Interviewer: The target is a chemoreceptor zinc-binding domain-containing protein from Rhodobacterales.

Target sequence: MSTPEIYQKLTDAIGAHGAWKHRLRVAVHMNDRQDLVKDAGDHHNCAFGRWLDGLSPEVRGSQEAQETIRRHAEFHSKASKVAQKIVLGQKDLALALLDAEFSEASKVLTSAVSRWKFAVSR

Starting binder sequence: QIDIDEFSIPELYYLASVIYMEAVKKGNKEIVEAMDFNSDEELLEYFKKNRKRYEKYFEEMLKKKQ

Here is the predicted structure of the unmutated complex.
């Protein structure tokens, strides 16, 4: 996979994962859909997760790739916790998690992906 | 004549996600940082204050509602 293709995938991942905060706030208002917990929690089944799983050992071996893989799993774990509260109708708890530990996990993931983008662009 | 009060809160969050993703692709850090709301009131106030800036996004959403 070429450097421009890696760079573009990382850019798309920032956008897609950063937008989850808005998606979860929509879900709070809509009293959520049946699949939200599964979609939020399954980091191997999102497009970025599938892309990460398909990387060669050489690309996956970098420090930046390994940190991103770890932070991506943590992101989906925190998203799943928010989604679980939404499905149970616990809107105040969902918002508290969303604005605290989920928001932190989202910022940490975005930073890791941004560092990887910078590393591939040097 | 875009009236922000005619949009539901979920519609405005959806619009925020579209604006956010485009801003990420374009590298517009100001907009990326601005698309982070901690209440529905923050969301509404922001879009009312910045209506003209995002007019094309509101127009596209209105076309889809028709």
């Amino acid at each position: 996979m070429s450097t421009p293709e890696i760079y573009q995938k990382l850019t798309d991942a920032i956008g897609a994962h950063g937008a989850w905060k808005h998606r979860l706030r929509v879900a709070v208002h809509m009293n959520d859909r049946q699949d939200l917990v599964k979609d939020a929690g399954d980091h191997h089944n999102c497009a970025f997760g599938r892309w990460l799983d398909g990387l060669s050992p050489e690309v996956r071996g970098s420090q930046e790739a390994q940190e991103t893989i770890r932070r991506h799993a943590e992101f989906h774990s925190k998203a799943s916790k928010v989604a679980q509260k939404i499905v149970l109708g616990q809107k105040d708890l969902a918002l508290a998690l969303l604005d605290a530990e989920f928001s932190e996990a989202s910022k940490v993931l975005t930073s890791a992906v941004s560092r990887w983008k910078f590393a591939v662009s040097r | 004549q875009i009236d922000i009060d005619e949009f539901s809160i979920p519609e405005l969050y959806y619009l925020a996600s579209v604006i956010y993703m485009e801003a990420v692709k374009k590298g517009n850090k100001e907009i990326v940082e601005a698309m982070d709301f901690n209440s529905d009131e923050e969301l509404l106030e922001y879009f009312k204050k910045n209506r003209k800036r995002y007019e094309k996004y509101f127009e596209e959403m209105l076309k889809k509602k028709q």

Designer: The structures and binding effects, however plausible, are computed rather than measured.

Interviewer: The first trial pairs the binder swaps Phe37Tyr and Ser39Arg. Is my colleague right to expect poorer binding?

Designer: Yes, that is the prediction. In the starting design, our template, both loop residues graze the target's Arg25, and Phe37 also brushes its Lys21. The variant has no reliable pose. Arginine might be repelled by those positive neighbours, but neither swap is tested alone here.

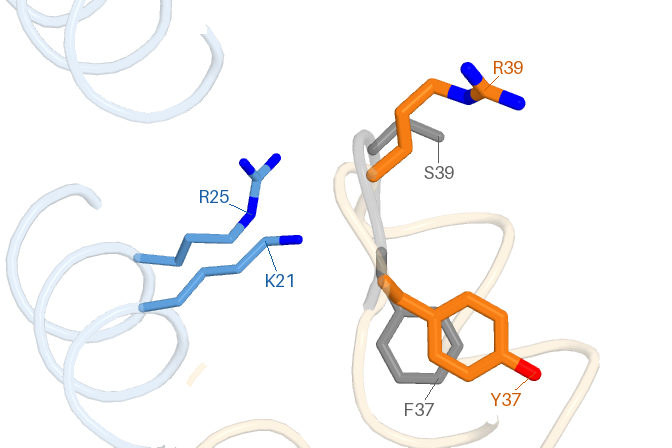
Phe37Tyr and Ser39Arg near target Lys21 and Arg25, with old side chains gray, new ones orange and target residues blue. These views use one predicted model apiece and draw its polar contacts as dashes; some don't hold up in repeat predictions, and the text doesn't count them.

Interviewer: Does Met35Ile weaken binding?

Designer: Yes, greatly, by prediction. Met35, in helix 2, hydrogen-bonds through its backbone to the target's His22. With isoleucine, no convincing complex emerges. Its branch next to the backbone may disturb the local shape that bond needs.

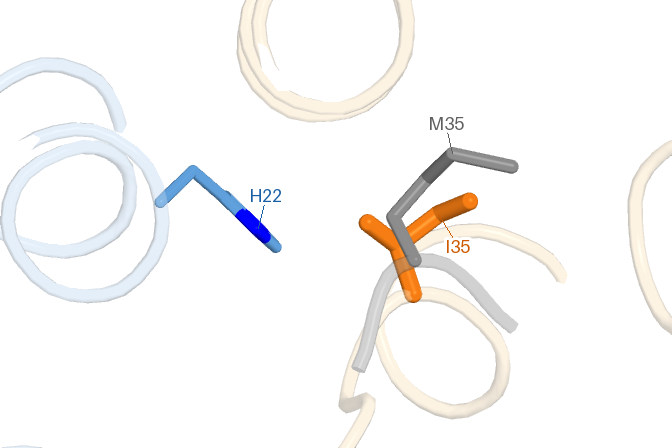
Met35Ile beside target His22.

Interviewer: Does Asn38Arg make this a weaker binder?

Designer: Yes, it is predicted to be weaker. Loop residue Asn38 hydrogen-bonds to the target's Lys21. Arginine cannot accept that bond through its side chain and brings a like charge, which may be why the pose becomes uncertain.

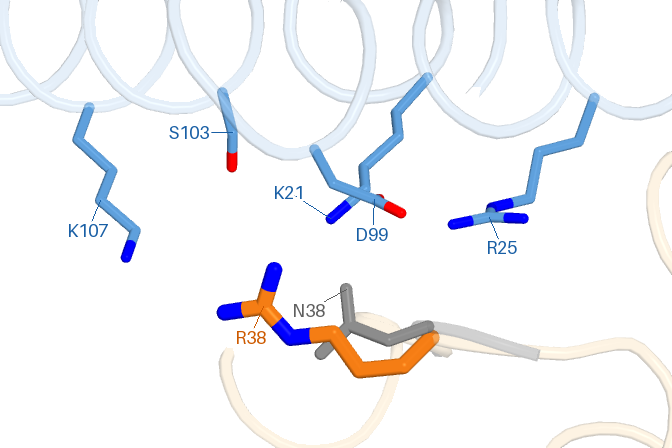
Asn38Arg with target Lys21, Arg25, Asp99, Ser103 and Lys107.

Interviewer: My colleague thinks Tyr20His with Met35Ser binds more poorly than the template. Is that so?

Designer: Yes, the predicted loss is large. Tyr20, in helix 1, lies against the target's Gly15, Gly18 and His22, while Met35 makes its backbone bond. The variant finds no dependable placement. Glycines leave room for a broad ring, which histidine may fill less well, but either swap could be responsible.

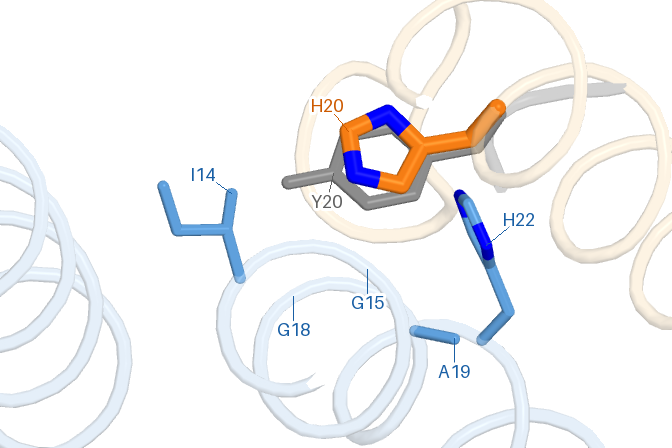
Tyr20His, laid onto the earlier design's pose, with target Ile14, Gly15, Gly18, Ala19 and His22.

Interviewer: Do Tyr13Leu and Phe37Tyr together weaken binding?

Designer: Yes, in the prediction they do. Tyr13, in helix 1, rests on the target's Arg25 and Val26, near the lightly engaged binder Phe37. Leucine gives up a flat face suited to arginine, but with two swaps and no trustworthy pose, the cause stays open.

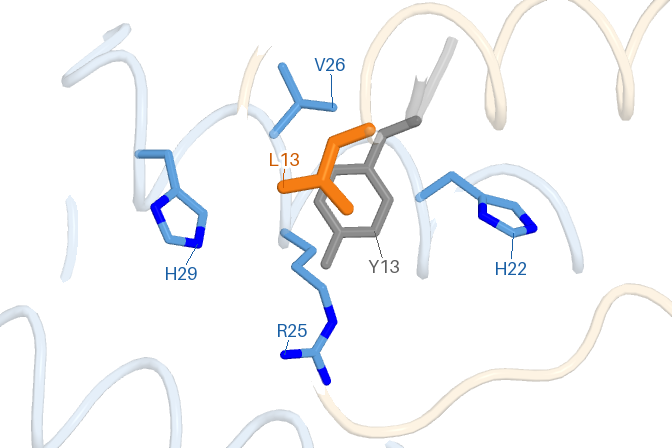
Tyr13Leu with target His22, Arg25, Val26 and His29.

Interviewer: Does Glu55Lys make a weaker binder?

Designer: No, predicted binding is about the same. Neither side chain at this helix 3 position keeps contact with the target, so the charge reversal seems to matter little. The template stays.

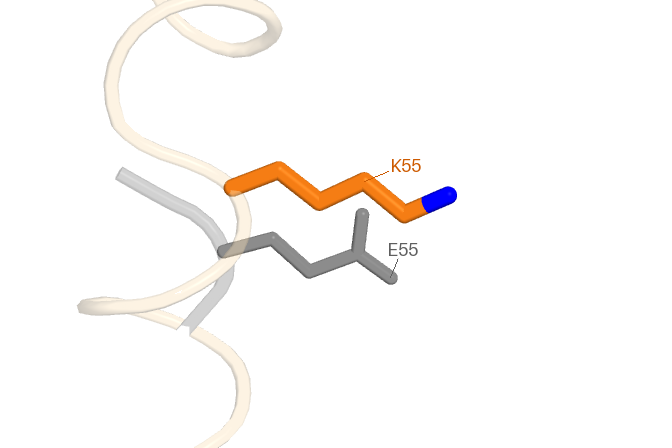
Glu55Lys, with no target residue close enough to draw.

Interviewer: Would Lys25Arg bind more poorly, as my colleague suspects?

Designer: No, it is predicted to bind more strongly, and it becomes the template. The binder's Lys25, in helix 1, skims the target's Thr11 and Asp12, while arginine keeps the charge and skims only Thr11. These faint contacts don't explain the gain.

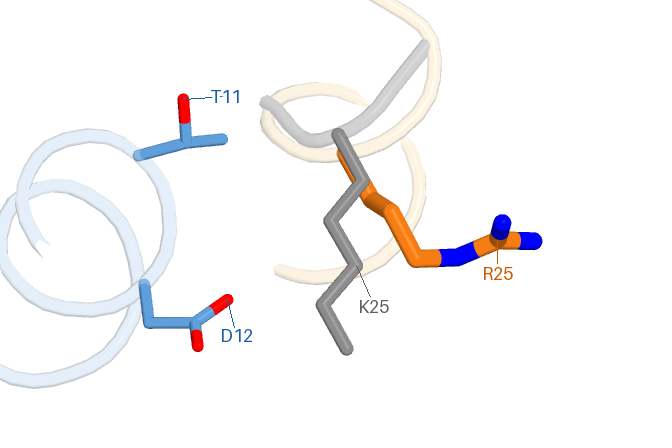
Lys25Arg near target Thr11 and Asp12.

Interviewer: Does Pro10Val with Asp36His weaken binding?

Designer: Yes, according to the prediction. Pro10, in helix 1, touches the target's His29 and Met30, and valine keeps only Met30. Loop residue Asp36 loses its salt bridge to the target's Lys21, with histidine making no lasting contact. The binder's Ala16 and Ser17 stop packing against target His22, though Ser17 gains a hydrogen bond to it. The lost charge pair is a plausible cause, but isn't isolated.

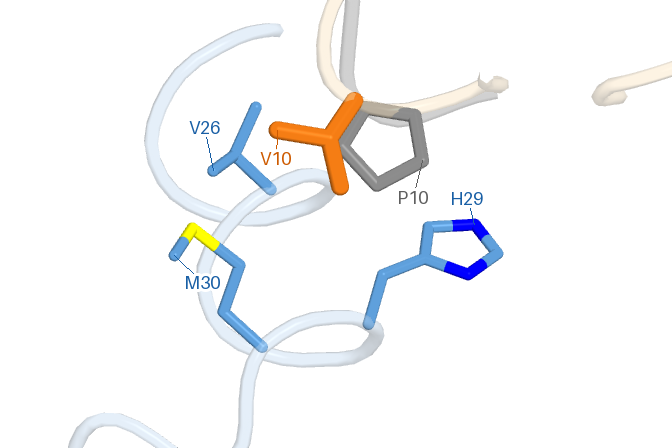
Pro10Val with target Val26, His29 and Met30.

Interviewer: Is the binder weaker with Ile9Tyr?

Designer: No, stronger by prediction, so the swap joins the template. Both residues sit against the target's His29 from helix 1. An aromatic ring may meet the flat histidine better than a branched aliphatic side chain does.

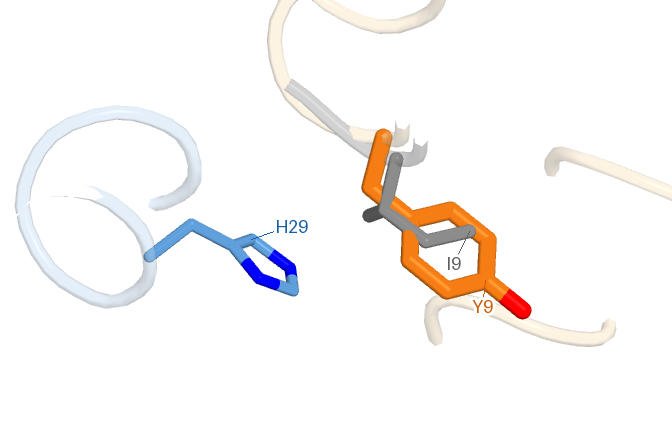
Ile9Tyr beside target His29.

Interviewer: My colleague expects poorer binding from Met21Pro with Met35Leu. Do you agree?

Designer: No, predicted binding improves, and both swaps are carried forward. Pro21, in helix 1, covers the target's Gly15 and Ala19 as methionine did. Leu35 keeps the backbone bond to target His22 and, like methionine but unlike isoleucine, has no branch next to the backbone.

Elsewhere, the binder's Phe37 gains a backbone hydrogen bond to target Lys21. Its Tyr13 leaves target Val26, Tyr20 loses a hydrogen bond to the backbone of target Ile14, and Asn38 loses a backbone bond to target Arg25. Proline often bends helices, so the binder may be settling differently, but neither swap can take the credit alone.

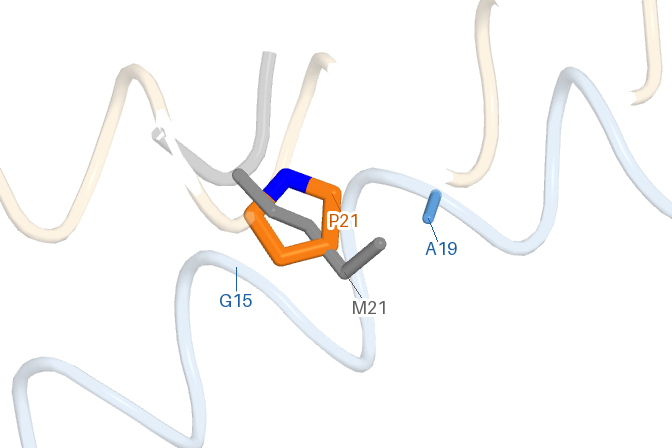
Met21Pro against target Gly15 and Ala19.

Interviewer: Does Pro21Phe weaken binding?

Designer: Yes, the modelled drop is large. Phenylalanine keeps the target's Gly15 but trades its Ala19 for its Ala16. The binder's own Ala16 leaves target His22, although binder Tyr13 gains packing with target His22 and Val26, and binder Ser17 hydrogen-bonds to that histidine. This spot seems to accept compact proline or flexible methionine more readily than a bulky, rigid ring.

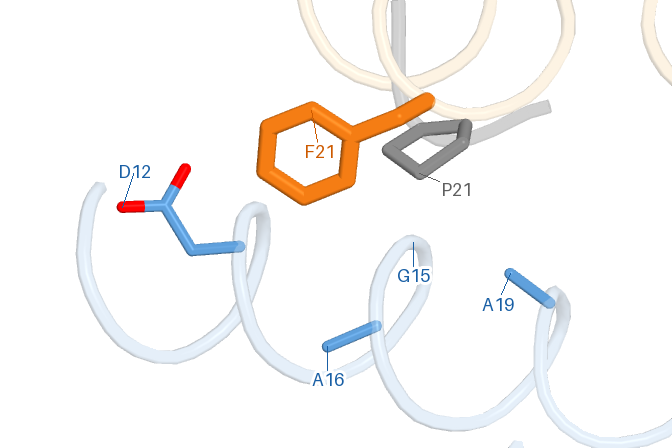
Pro21Phe with target Asp12, Gly15, Ala16 and Ala19.

Interviewer: Do Lys29Gln and Met61Tyr make a weaker binder?

Designer: Yes, far weaker in the prediction. These positions, in helices 2 and 3, have no sustained target contact before or after. The binder's Tyr13 shifts from target His29 to His22, so the effect may be indirect, through the binder's fold.

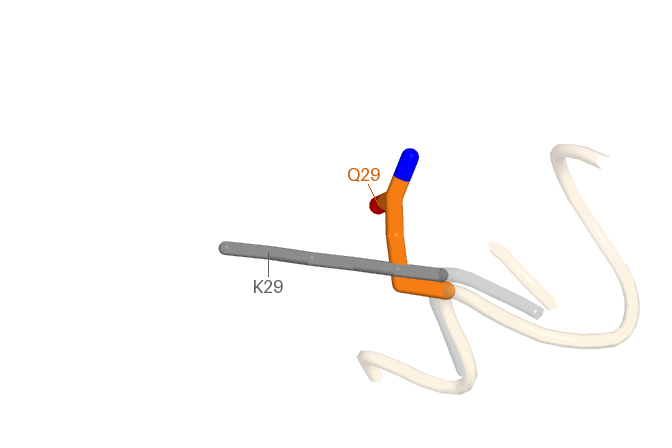
Lys29Gln, with no target residue close enough to draw.

Interviewer: Is my colleague right that Asn28Asp with Leu44Val binds more poorly?

Designer: No, computed binding is comparable. Neither the loop position 28 nor the helix 3 position 44 engages the target in either version. The binder's Tyr13 gains a hydrogen bond to target Arg25 without evident benefit, and the template is unchanged.

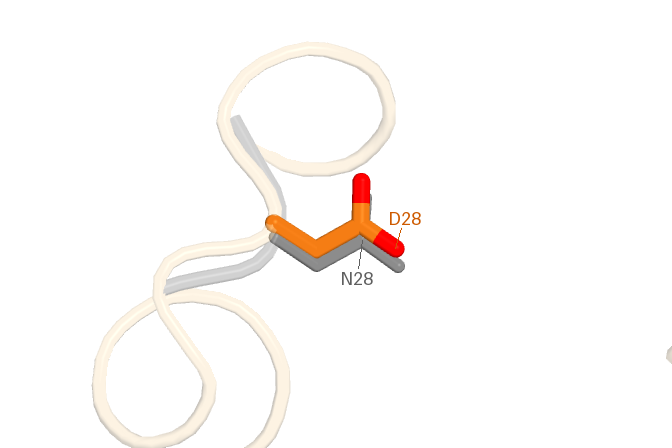
Asn28Asp, with no target residue close enough to draw.

Interviewer: Does Phe58Tyr weaken binding?

Designer: Yes, it is predicted to. Neither ring at this helix 3 position stays in touch with the target, so the contacts offer no explanation. The added hydroxyl might disturb packing within the binder.

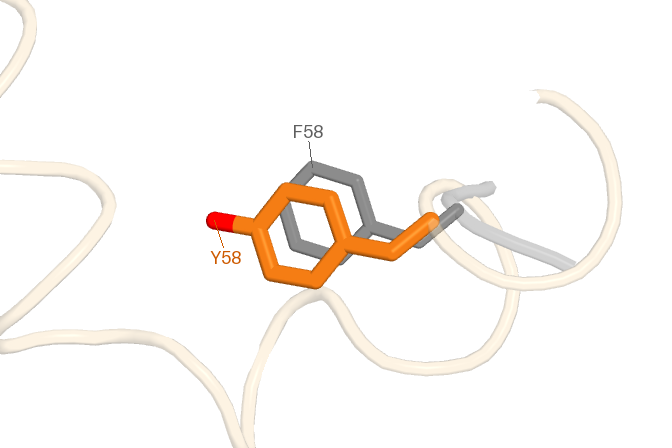
Phe58Tyr, with no target residue close enough to draw.

Interviewer: Does Phe37Tyr on its own make a weaker binder?

Designer: Yes, a much weaker one by prediction. Tyrosine keeps the backbone bond to the target's Lys21 and adds packing against its His22. However, the binder's Tyr20 loses that histidine, Tyr9 loses target His29, and Asp40 loses its salt bridge to target Arg25. Making room for the hydroxyl may unseat these contacts. Both earlier pairs containing this swap also fared worse, though on a different template.

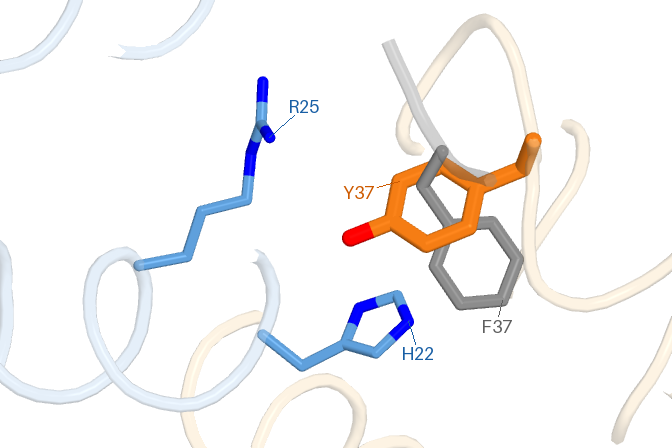
Phe37Tyr with target His22 and Arg25.

Interviewer: My colleague suspects Asp40Asn binds more poorly. Is that true?

Designer: Yes, predicted binding falls sharply. Asp40, in helix 3, forms a salt bridge with the target's Arg25 and a hydrogen bond with its His29. Asparagine merely brushes His29. Since the two side chains are similar in size, the negative charge is probably what matters.

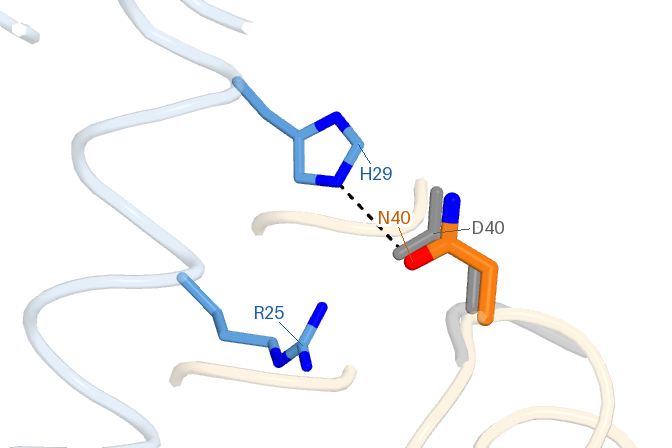
Asp40Asn with target Arg25 and His29.

Interviewer: Which design is best overall?

Designer: The template carrying Lys25Arg, Ile9Tyr, Met21Pro and Met35Leu. It is predicted to bind far better than the starting design, with a confidently modelled interface.

Final binder sequence: QIDIDEFSYPELYYLASVIYPEAVRKGNKEIVEALDFNSDEELLEYFKKNRKRYEKYFEEMLKKKQ

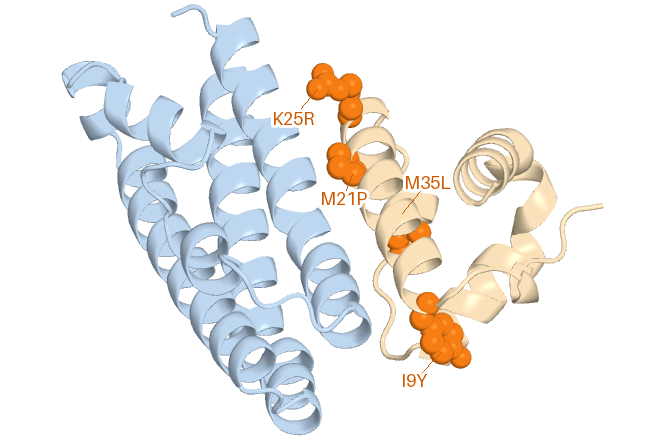
The whole final complex, with the target pale blue, the binder pale orange and the side chains that differ from the start as orange spheres.

Interviewer: What does this target want from a binder?

Designer: The predictions favor a binder whose helix 1 lays rings and small hydrophobic side chains along the target's helical face. Tyr9, Pro10 and Tyr13 gather around target His29, with Pro10 also reaching Met30 and Tyr13 reaching Arg25. The binder's Ala16 and Tyr20 meet target His22, while Tyr20, Pro21 and Val24 cover the target's stretch from Ile14 to Ala19, rich in small residues.

They also favor acidic partners for the target's positive charges: Asp36 for Lys21 and, most clearly, Asp40 for Arg25. Leu35 and Phe37 add backbone hydrogen bonds to target His22 and Lys21. Arginine is preferred to lysine at binder position 25, for unclear reasons.

In the binder, the predictions argue against phenylalanine at 21, isoleucine at 35, tyrosine at 37, arginine at 38 and removing the charge at 40. Positions away from the target need care too, since some swaps there are tolerated while others, such as Phe58Tyr, lower predicted binding.